# A minibinder against a putative universal stress protein from Nitrososphaera

The starting design was an 84-residue minibinder, built from a set of strands and a C-terminal helix, and its target was a putative universal stress family protein from Nitrososphaera.

Target sequence: MAKPILVPHDGTEMSDRALDKAIEFARVLKSEIIIVHIVDSRFVPPSATLGLISEKTTLENAKTQLIRILKTGAEIMLKDRIQKAREGGVSARFLLGVGSPAEEIVSIANAEKAEMIIIGSRQLKATKMITLGSIARRVSETASCPVMIIR

Starting design: MKFFDILAIDASKDPENPDYVIVKVTYFFEEAGKDVTAIYKWDKNDPNAPPEEATYENAEDFLDEDEIEYLEQVALSKLRVLQQ

Computed backbone of the complex, before any changes:
């Protein structure tokens, strides 16, 4: 049974380029694609830090609503990309997580025994330069399977 | 590492440029002790490309690459929900 190819995706054009390359490889290897998005919770205040003096529902509701909006937006994006992969002739599914993106991506790759991770680089708006983003850099430093970075 | 208290996320069509959507993310900016707004402008037909414009109301010098990416993803998630 062929090992899956893991494609982290944030809905950007660079991630779409990574998915396109992964579709090409999955056809040849006869692999399933797993498209992964991690809602970044690093910047959301911890409930215990902010909610201890407020058992009021409004503050906790606002933070819960933010995570819900991020997850809903990600699901919409992921469903579109699953369809794109299937139209490309490959089997695909998605996984949606919440946490520290690079750590969760590597954890999923290990759990799924991925053949490789194919991940997009970052395009800076102001200069339109392509750089290795912090998530791709950390994934490449910590993954135990091959990592391909698409420029 | 900063925590962002997101207070509001607002999206509207640009009345002078109907191919664009303006998304505003308002958050509490602790360094200034006040609310600030990140303002993004996307081509509504190409939301996967970087936004055409992004401004941060003088907070830009205090934001690193990961924080900018996070705020952008907050805005983009709102845009995706609204385009359903």
């Amino acid at each position: 049974m062929a090992k899956p190819i893991l494609v982290p995706h944030d809905g950007t054009e660079m991630s779409d380029r990574a998915l396109d390359k992964a579709i090409e490889f999955a056809r040849v290897l006869k692999s399933e694609i797993i498209i992964v998005h991690i809602v970044d919770s690093r910047f959301v205040p911890p409930s215990a830090t902010l909610g201890l003096i407020s058992e009021k529902t409004t503050l906790e509701n606002a933070k819960t609503q933010l995570i819900r909006i991020l997850k809903t937006g990600a699901e919409i994006m992921l469903k579109d990309r699953i369809q794109k992969a299937r139209e490309g002739g490959v089997s695909a599914r998605f996984l949606l997580g919440v946490g520290s993106p690079a750590e969760e991506i590597v954890s999923i790759a290990n759990a799924e025994k991925a053949e490789m991770i194919i991940i997009g680089s970052r395009q800076l708006k102001a200069t339109k330069m392509i750089t290795l983003g912090s998530i791709a850099r950390r994934v490449s430093e910590t993954a135990s399977c091959p990592v391909m970075i698409i420029r | 590492m900063k925590f962002f208290d997101i207070l509001a996320i607002d999206a509207s069509k640009d009345p002078e440029n109907p191919d664009y959507v303006i998304v505003k993310v308002t958050y509490f900016f602790e360094e200034a002790g006040k609310d600030v707004t990140a303002i993004y402008k996307w081509d509504k037909n190409d939301p996967n490309a970087p936004p055409e414009e992004a401004t941060y109301e003088n907070a830009e010098d205090f934001l690193d690459e990961d924080e900018i990416e996070y705020l952008e993803q907050v805005a983009l998630s709102k845009l995706r929900v609204l385009q359903q």

The binder's N-terminal residues lay against the target loop from Arg42 to Pro46. Its helix ran from a charged patch around target Asp10 and Arg122 to a largely nonpolar surface bearing Ile69, Leu70, Ile76 and Met77. Binder Asn48 met target Thr12 and Glu13, while binder Pro51 and Ala54 rested on target Lys125.

All structures and effects described here came from computational prediction, not measurement. Each candidate was made from the running best, initially the starting design, and compared with it.

## Glu69 to Asp, Tyr70 to Asn and Ser77 to Gln

With Glu69 changed to Asp, Tyr70 to Asn and Ser77 to Gln, predicted binding was much weaker. In the binder's helix, Glu69 had paired with target Arg122, Tyr70 had rested against Phe43, and Ser77 against Ile69 and Leu70. The candidate could not be placed reliably. A shorter acid, a missing ring or a bulkier side chain could each have contributed.

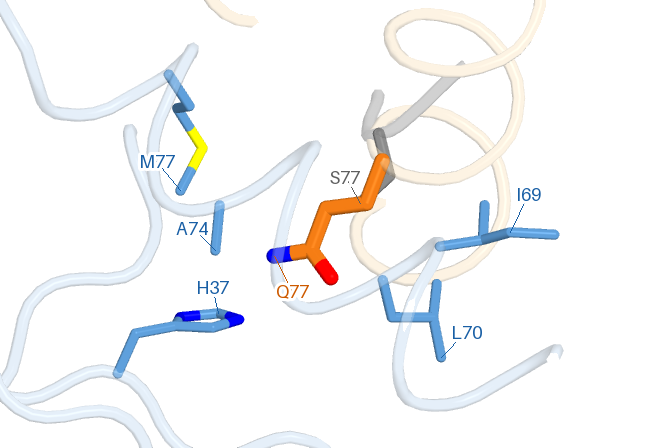
Ser77 to Gln near target Ile69, Leu70 and Met77, with the old side chain in gray, the new one in orange and target residues in blue. In every panel, a dashed line is a polar contact in that particular model; some don't hold up in repeat predictions, and the text doesn't count them.

## Phe4 to Val, Glu53 to Ala and Arg80 to Glu

The combination of Phe4 to Val, Glu53 to Ala and Arg80 to Glu was strongly disfavored by the calculation. Binder Phe4 had held target Phe43 through packing and a backbone hydrogen bond, whereas Glu53 only grazed Lys125. Arg80, in the helix, had hydrogen bonded to the backbone of target Asp10 and Gly11. No dependable arrangement emerged to separate the effects.

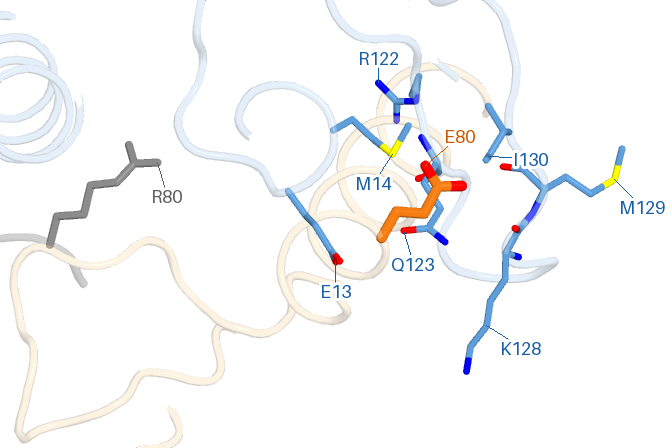
Arg80 to Glu, overlaid on the earlier design's pose, with target Glu13, Met14, Arg122 and Gln123.

## Arg80 to Glu

Arg80 to Glu on its own lowered computed binding and left the binder's position uncertain. Besides its hydrogen bonds, the arginine had lain along target Gly73 and Met77. Glutamate is shorter and cannot donate hydrogen bonds to backbone carbonyls, so it probably could not replace that link between the binder's helix and the target's Asp10 loop.

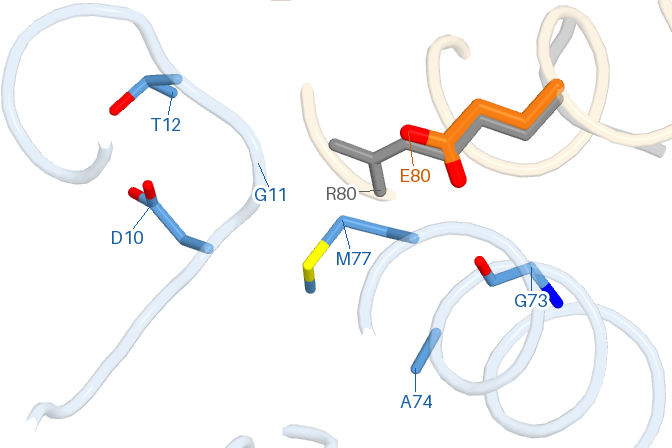
Arg80 to Glu, overlaid on the earlier design's pose, with target Asp10, Gly11, Gly73 and Met77.

## Asn48 to Ser

Asn48 to Ser made predicted binding much stronger, and this candidate became the running best. At this loop position, serine kept the packing against target Thr12 and the backbone hydrogen bond with Glu13, but gave up asparagine's hydrogen bonds to Asp16 and Arg81. The contacts alone did not explain the gain. A smaller side chain may have let the loop settle more comfortably.

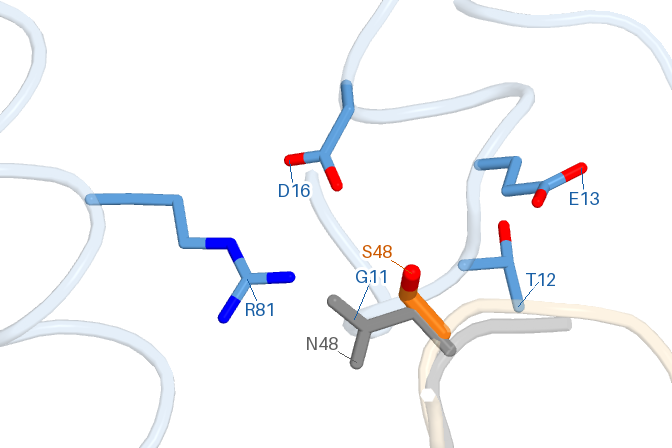
Asn48 to Ser beside target Thr12, Glu13, Asp16 and Arg81.

## Met1 to Tyr

For Met1 to Tyr, the predicted effect was strongly negative. The binder's first residue had leaned on target Arg42 and Phe43, and with tyrosine there the complex had no well-defined arrangement. A rigid ring may have fitted less readily than flexible methionine, though no contact showed this.

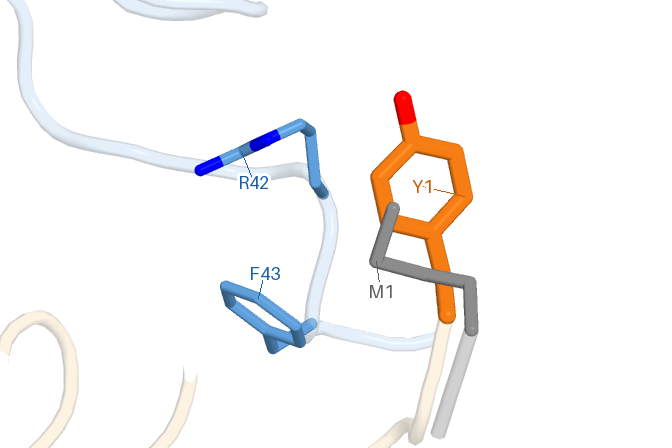
Met1 to Tyr, overlaid on the earlier design's pose, with target Arg42 and Phe43.

## Glu52 to Ala and Leu79 to Phe

A candidate carrying Glu52 to Ala and Leu79 to Phe scored far below the running best. Neither the strand position 52 nor the helix position 79 touched the target consistently, before or after. Elsewhere, binder Ser48 gained a hydrogen bond to target Asp16 but left Thr12, and Pro50 left Lys125. This suggested an indirect disturbance of the binder loop, attributable to neither substitution individually.

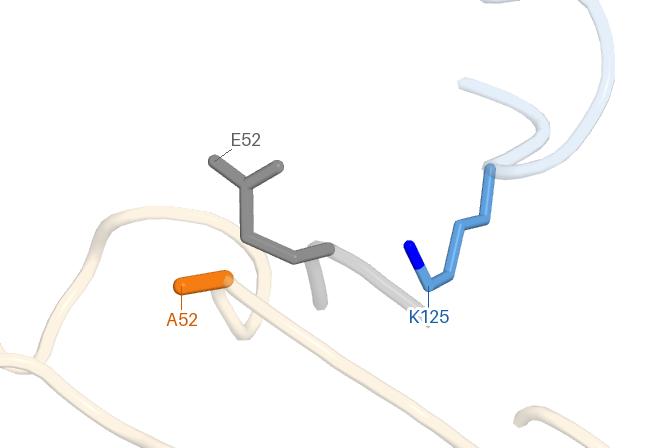
Glu52 to Ala, shown with target Lys125.

## Pro50 to Asn

Computed binding fell sharply when Pro50 was changed to Asn. This binder loop residue had nestled against target Gln123 and Lys125, and the candidate lacked a trustworthy pose. Proline provides a nonpolar ring and restricts the backbone, so asparagine may have cost both a packing surface and the loop's shape.

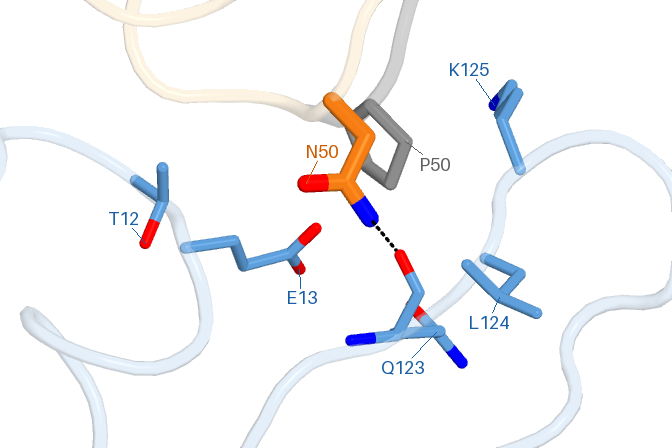
Pro50 to Asn near target Gln123, Leu124 and Lys125.

## Glu69 to Tyr

Glu69 to Tyr was favored by the calculation and was carried forward. In the binder's helix, the glutamate had formed a salt bridge with target Arg122, but in the starting design it also lay close to the like-charged Asp10. Tyrosine hydrogen bonded to Asp10 and packed against it, Arg122, Leu124 and Ile135. A neutral ring tipped with a hydroxyl apparently suited this mixed charged and nonpolar site.

Nearby, binder Glu65 gained contacts with target Leu124 and Thr131, and Asp5 reached Pro45. Binder Asp66 lost its salt bridges with Arg42 and Arg138 and its packing against Phe43.

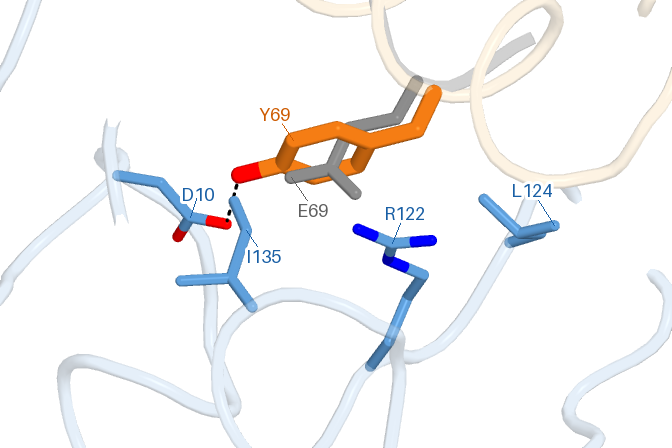
Glu69 to Tyr among target Asp10, Arg122, Leu124 and Ile135.

## Glu72 to Lys

Changing Glu72 to Lys gave far weaker predicted binding. From the binder's helix, the glutamate had hydrogen bonded to the backbone of target Lys125. A lysine side chain cannot accept such a bond and would bring positive charge toward Lys125 and Arg122. Both explanations remained tentative, because the candidate's placement was unreliable.

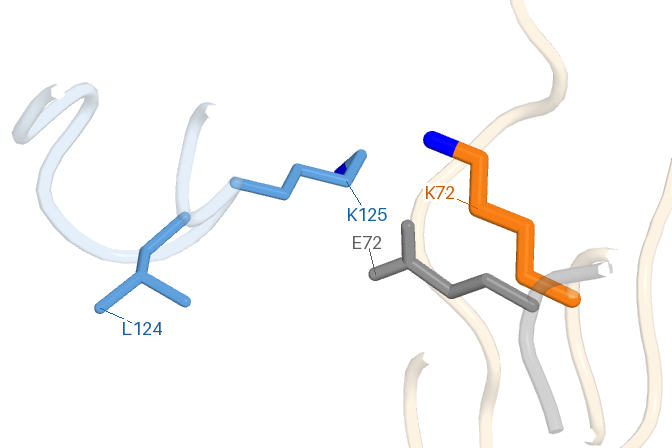
Glu72 to Lys beside target Leu124 and Lys125.

## Ala49 to Glu

The predicted effect of Ala49 to Glu was negative. The alanine, in the binder loop, had only brushed target Glu13, whereas the new carboxylate sat close to that like charge. Repulsion plausibly shifted the binder: Pro50 lost its contact with target Gln123, Glu65 its packing against Arg122, and Asp5 its contact with Pro45.

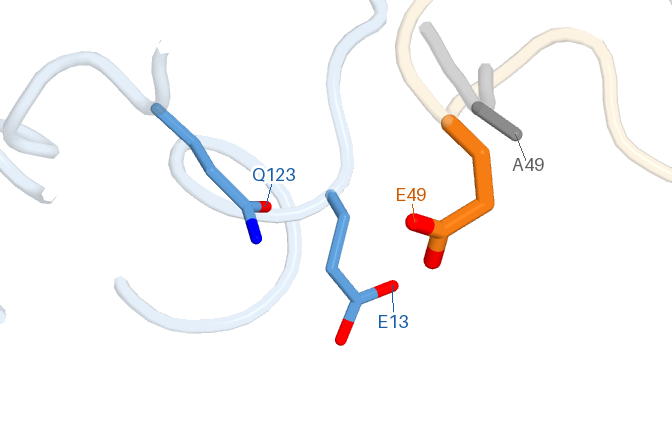
Ala49 to Glu with target Glu13 and Gln123.

## Ile68 to Ala

Ile68 to Ala scored well below the running best, by a large margin. This helix residue had made only glancing contact with target Leu124, yet the alanine variant had no settled position on the target. So small a contact hardly explained the result, and the isoleucine's bulk may have supported the binder's own packing.

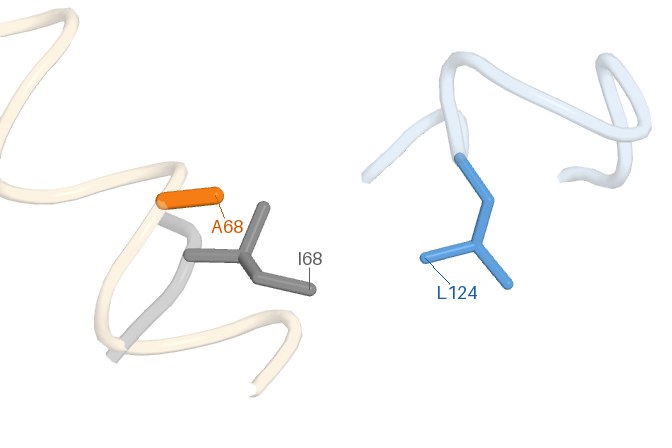
Ile68 to Ala next to target Leu124.

## Ser77 to Glu

With Ser77 replaced by Glu, computed binding dropped steeply. The serine had fitted against target Ile69 and Leu70. Glutamate left Ile69, lay against Leu70, Gly73 and Ala74, and hydrogen bonded to His37 and the Ala74 backbone. Further along the helix, binder Glu65 lost contacts with target Arg122, Leu124 and Thr131. A long, charged side chain in this snug spot probably displaced the helix, at a cost the new bonds did not repay.

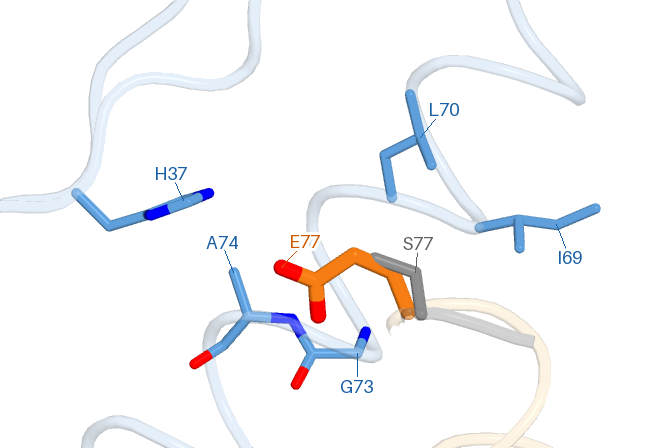
Ser77 to Glu among target His37, Ile69, Leu70, Gly73 and Ala74.

## Pro51 to Gln and Ile68 to Met

Pro51 to Gln together with Ile68 to Met left predicted binding about the same, and the pair was not kept. In the binder loop, Gln51 exchanged proline's packing against target Lys125 for a backbone hydrogen bond to it. Met68 made no consistent target contact, and binder Asp5 left Pro45. That methionine was tolerated, at least in this pair, fitted the idea that position 68 needed bulk more than a particular contact.

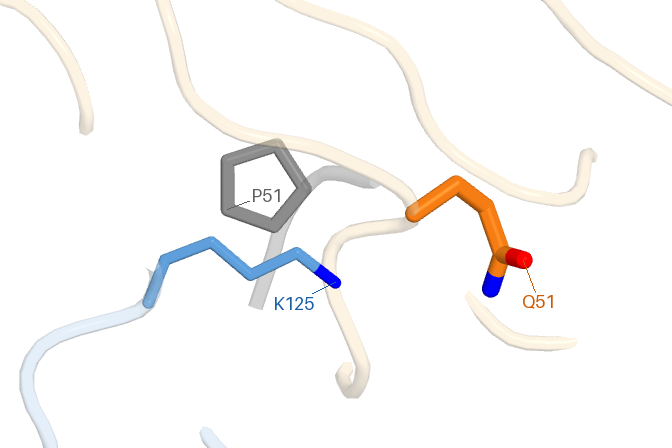
Pro51 to Gln at target Lys125, with the old binder overlaid on the new pose.

## Gln73 to Glu

The calculation disfavored Gln73 to Glu. This helix glutamine had hydrogen bonded to the backbone of target Asp10, while glutamate bonded to His37 instead. Binder Asp66 regained its salt bridge with Arg42, but Glu65 lost Leu124 and Thr131, and Asp5 lost Pro45. The likely cause was the exchange of an amide donor for a negative charge near an acidic residue.

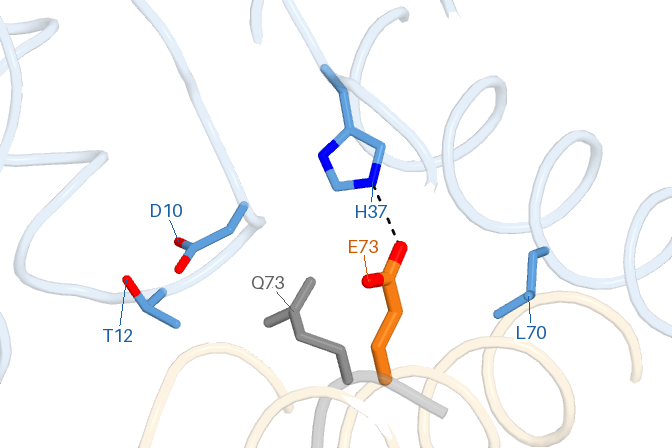
Gln73 to Glu with target Asp10, Thr12, His37 and Leu70.

## Phe28 to Leu

Predicted binding was far weaker after Phe28 was changed to Leu, and no reliable complex was obtained. This residue, on the binder's second strand, had no persistent contact with the target, so the interface offered no explanation. Its ring may have helped to hold the binder's fold.

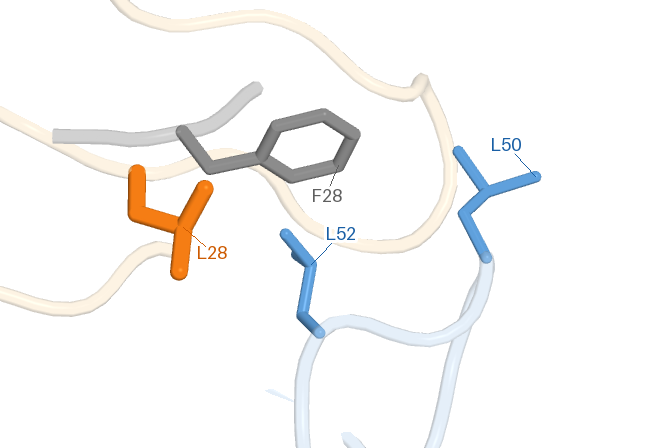
Phe28 to Leu, overlaid on the earlier design's pose, with target Leu50 and Leu52.

## Phe4 to Tyr, Ser48 to Ile and Tyr69 to Lys

Combining Phe4 to Tyr, Ser48 to Ile and Tyr69 to Lys had a large negative predicted effect. Binder Tyr4 no longer held target Phe43. Ile48 packed against Thr12, Glu13 and Asp16, but the backbone bond to Glu13 passed to its neighbor Ala49, which also engaged Gly11 and Thr12. Lys69 formed a salt bridge with Asp10 while giving up tyrosine's packing against Arg122, Leu124 and Ile135.

Binder Asp5, Pro50 and Glu65 also lost contacts. With separate parts of the interface altered at once, no single substitution could be blamed.

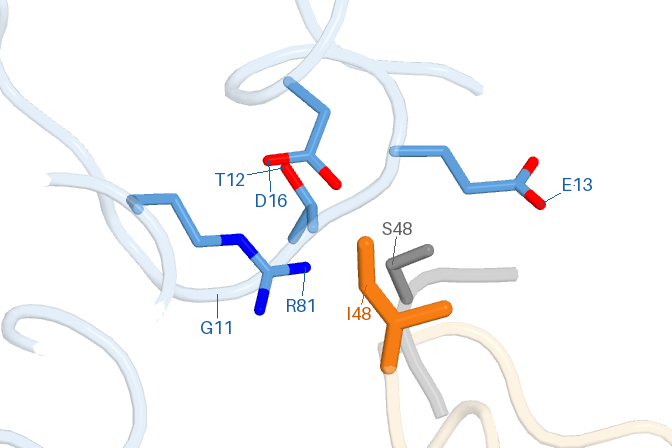
Ser48 to Ile beside target Gly11, Thr12, Glu13 and Asp16.

## Phe3 to Tyr and Leu76 to Arg

Computed binding went up with Phe3 to Tyr and Leu76 to Arg, and the candidate became the running best. Binder Phe3 had been resting on target Pro45 and Pro46, and tyrosine extended that coverage to Phe43 and Val44. Helix position 76 only skimmed the target near Gly11, as either residue.

Binder Ser48 also gained a hydrogen bond to target Arg81, Glu52 a backbone bond to Lys125, and Ile68 a contact with Ala126. Aromatic rings pack well against prolines, but the benefit could be assigned only to the pair.

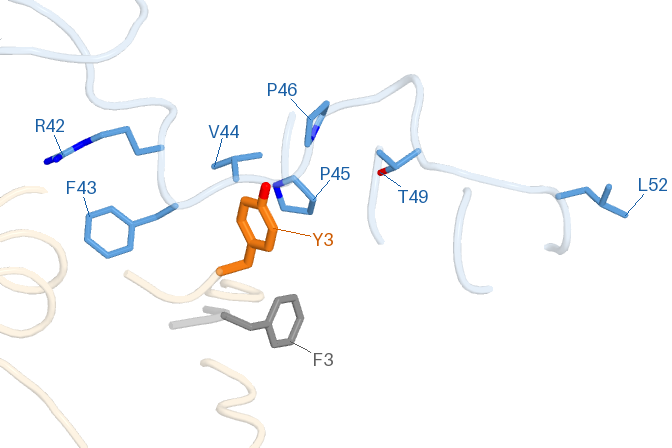
Phe3 to Tyr against target Phe43, Val44, Pro45 and Pro46.

## Phe4 to Ile, Asp5 to Leu and Glu67 to Ser

The candidate with Phe4 to Ile, Asp5 to Leu and Glu67 to Ser scored above the running best and replaced it. Binder Ile4 preserved both the packing and the backbone hydrogen bond with target Phe43. On the first strand, Leu5 touched Pro45 as well as Leu59, the aspartate's partner. Ser67 largely withdrew from Phe43, and binder Glu72 lost its bond to Lys125. Removing acidic groups from nonpolar surroundings may have helped, although the substitutions were not tested separately.

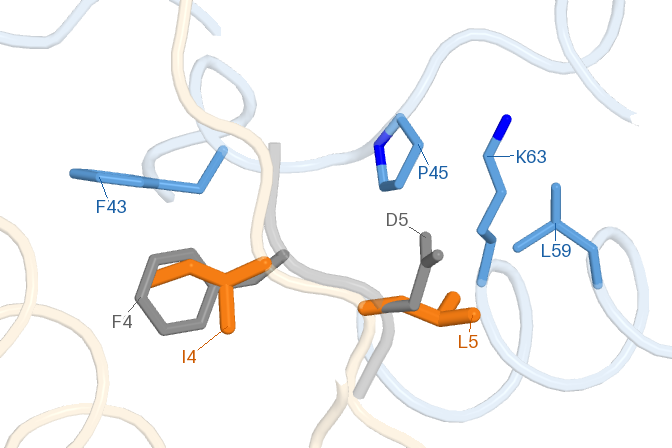
Phe4 to Ile and Asp5 to Leu with target Phe43, Pro45 and Leu59.

## Ser77 to Ala and Val81 to Ile

Ser77 to Ala with Val81 to Ile made no appreciable difference to predicted binding, and the running best was retained. In the binder's helix, Ala77 kept serine's contacts with target Ile69 and Leu70, which suggested that small size mattered more than the hydroxyl. Ile81 stayed on Thr72 and reached Ile69, as did binder Ile9, but the added packing brought no computed benefit.

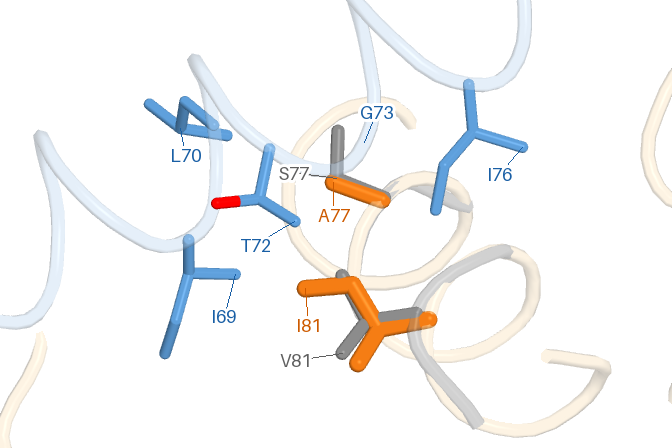
Val81 to Ile and Ser77 to Ala along target Ile69, Leu70, Thr72 and Ile76.

## The final design

The best design overall carried Phe3 to Tyr, Phe4 to Ile, Asp5 to Leu, Asn48 to Ser, Glu67 to Ser, Glu69 to Tyr and Leu76 to Arg. Its predicted binding was much stronger than that of the starting design, and its interface was modelled with confidence.

Final design: MKYILILAIDASKDPENPDYVIVKVTYFFEEAGKDVTAIYKWDKNDPSAPPEEATYENAEDFLDEDSIYYLEQVARSKLRVLQQ

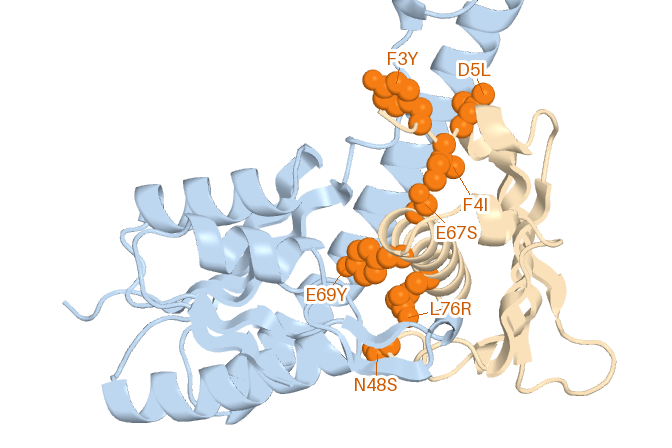
The final complex, with the target in pale blue, the binder in pale orange and side chains that differ from the start as orange spheres.

## What the predictions favored at this target

Around target Phe43 to Pro46 and Leu59, the predictions favored an aromatic residue at binder position 3 and nonpolar residues at 4 and 5, with the backbone bond to Phe43 intact. That evidence came from combined substitutions. The clearest single preferences were for a small serine at 48, against target Thr12 and Glu13, and for tyrosine at 69, bonding to Asp10 while covering Arg122 and Leu124.

Along the helix, the favored designs kept the hydrogen bond donors Gln73 and Arg80 facing the backbone of the target's Asp10 loop, and a small residue at 77 against Ile69 and Leu70. Binder Glu65 and Asp66 paired with target Arg122 in the final model.

The calculation disfavored glutamate at binder positions 49, 73, 77 and 80, lysine at 72, tyrosine at 1 and asparagine in place of Pro50. It also disfavored shrinking Phe28 or Ile68, although they had little or no target contact when tested. New hydrogen bonds or salt bridges did not raise predicted binding in candidates that gave up established packing to make them.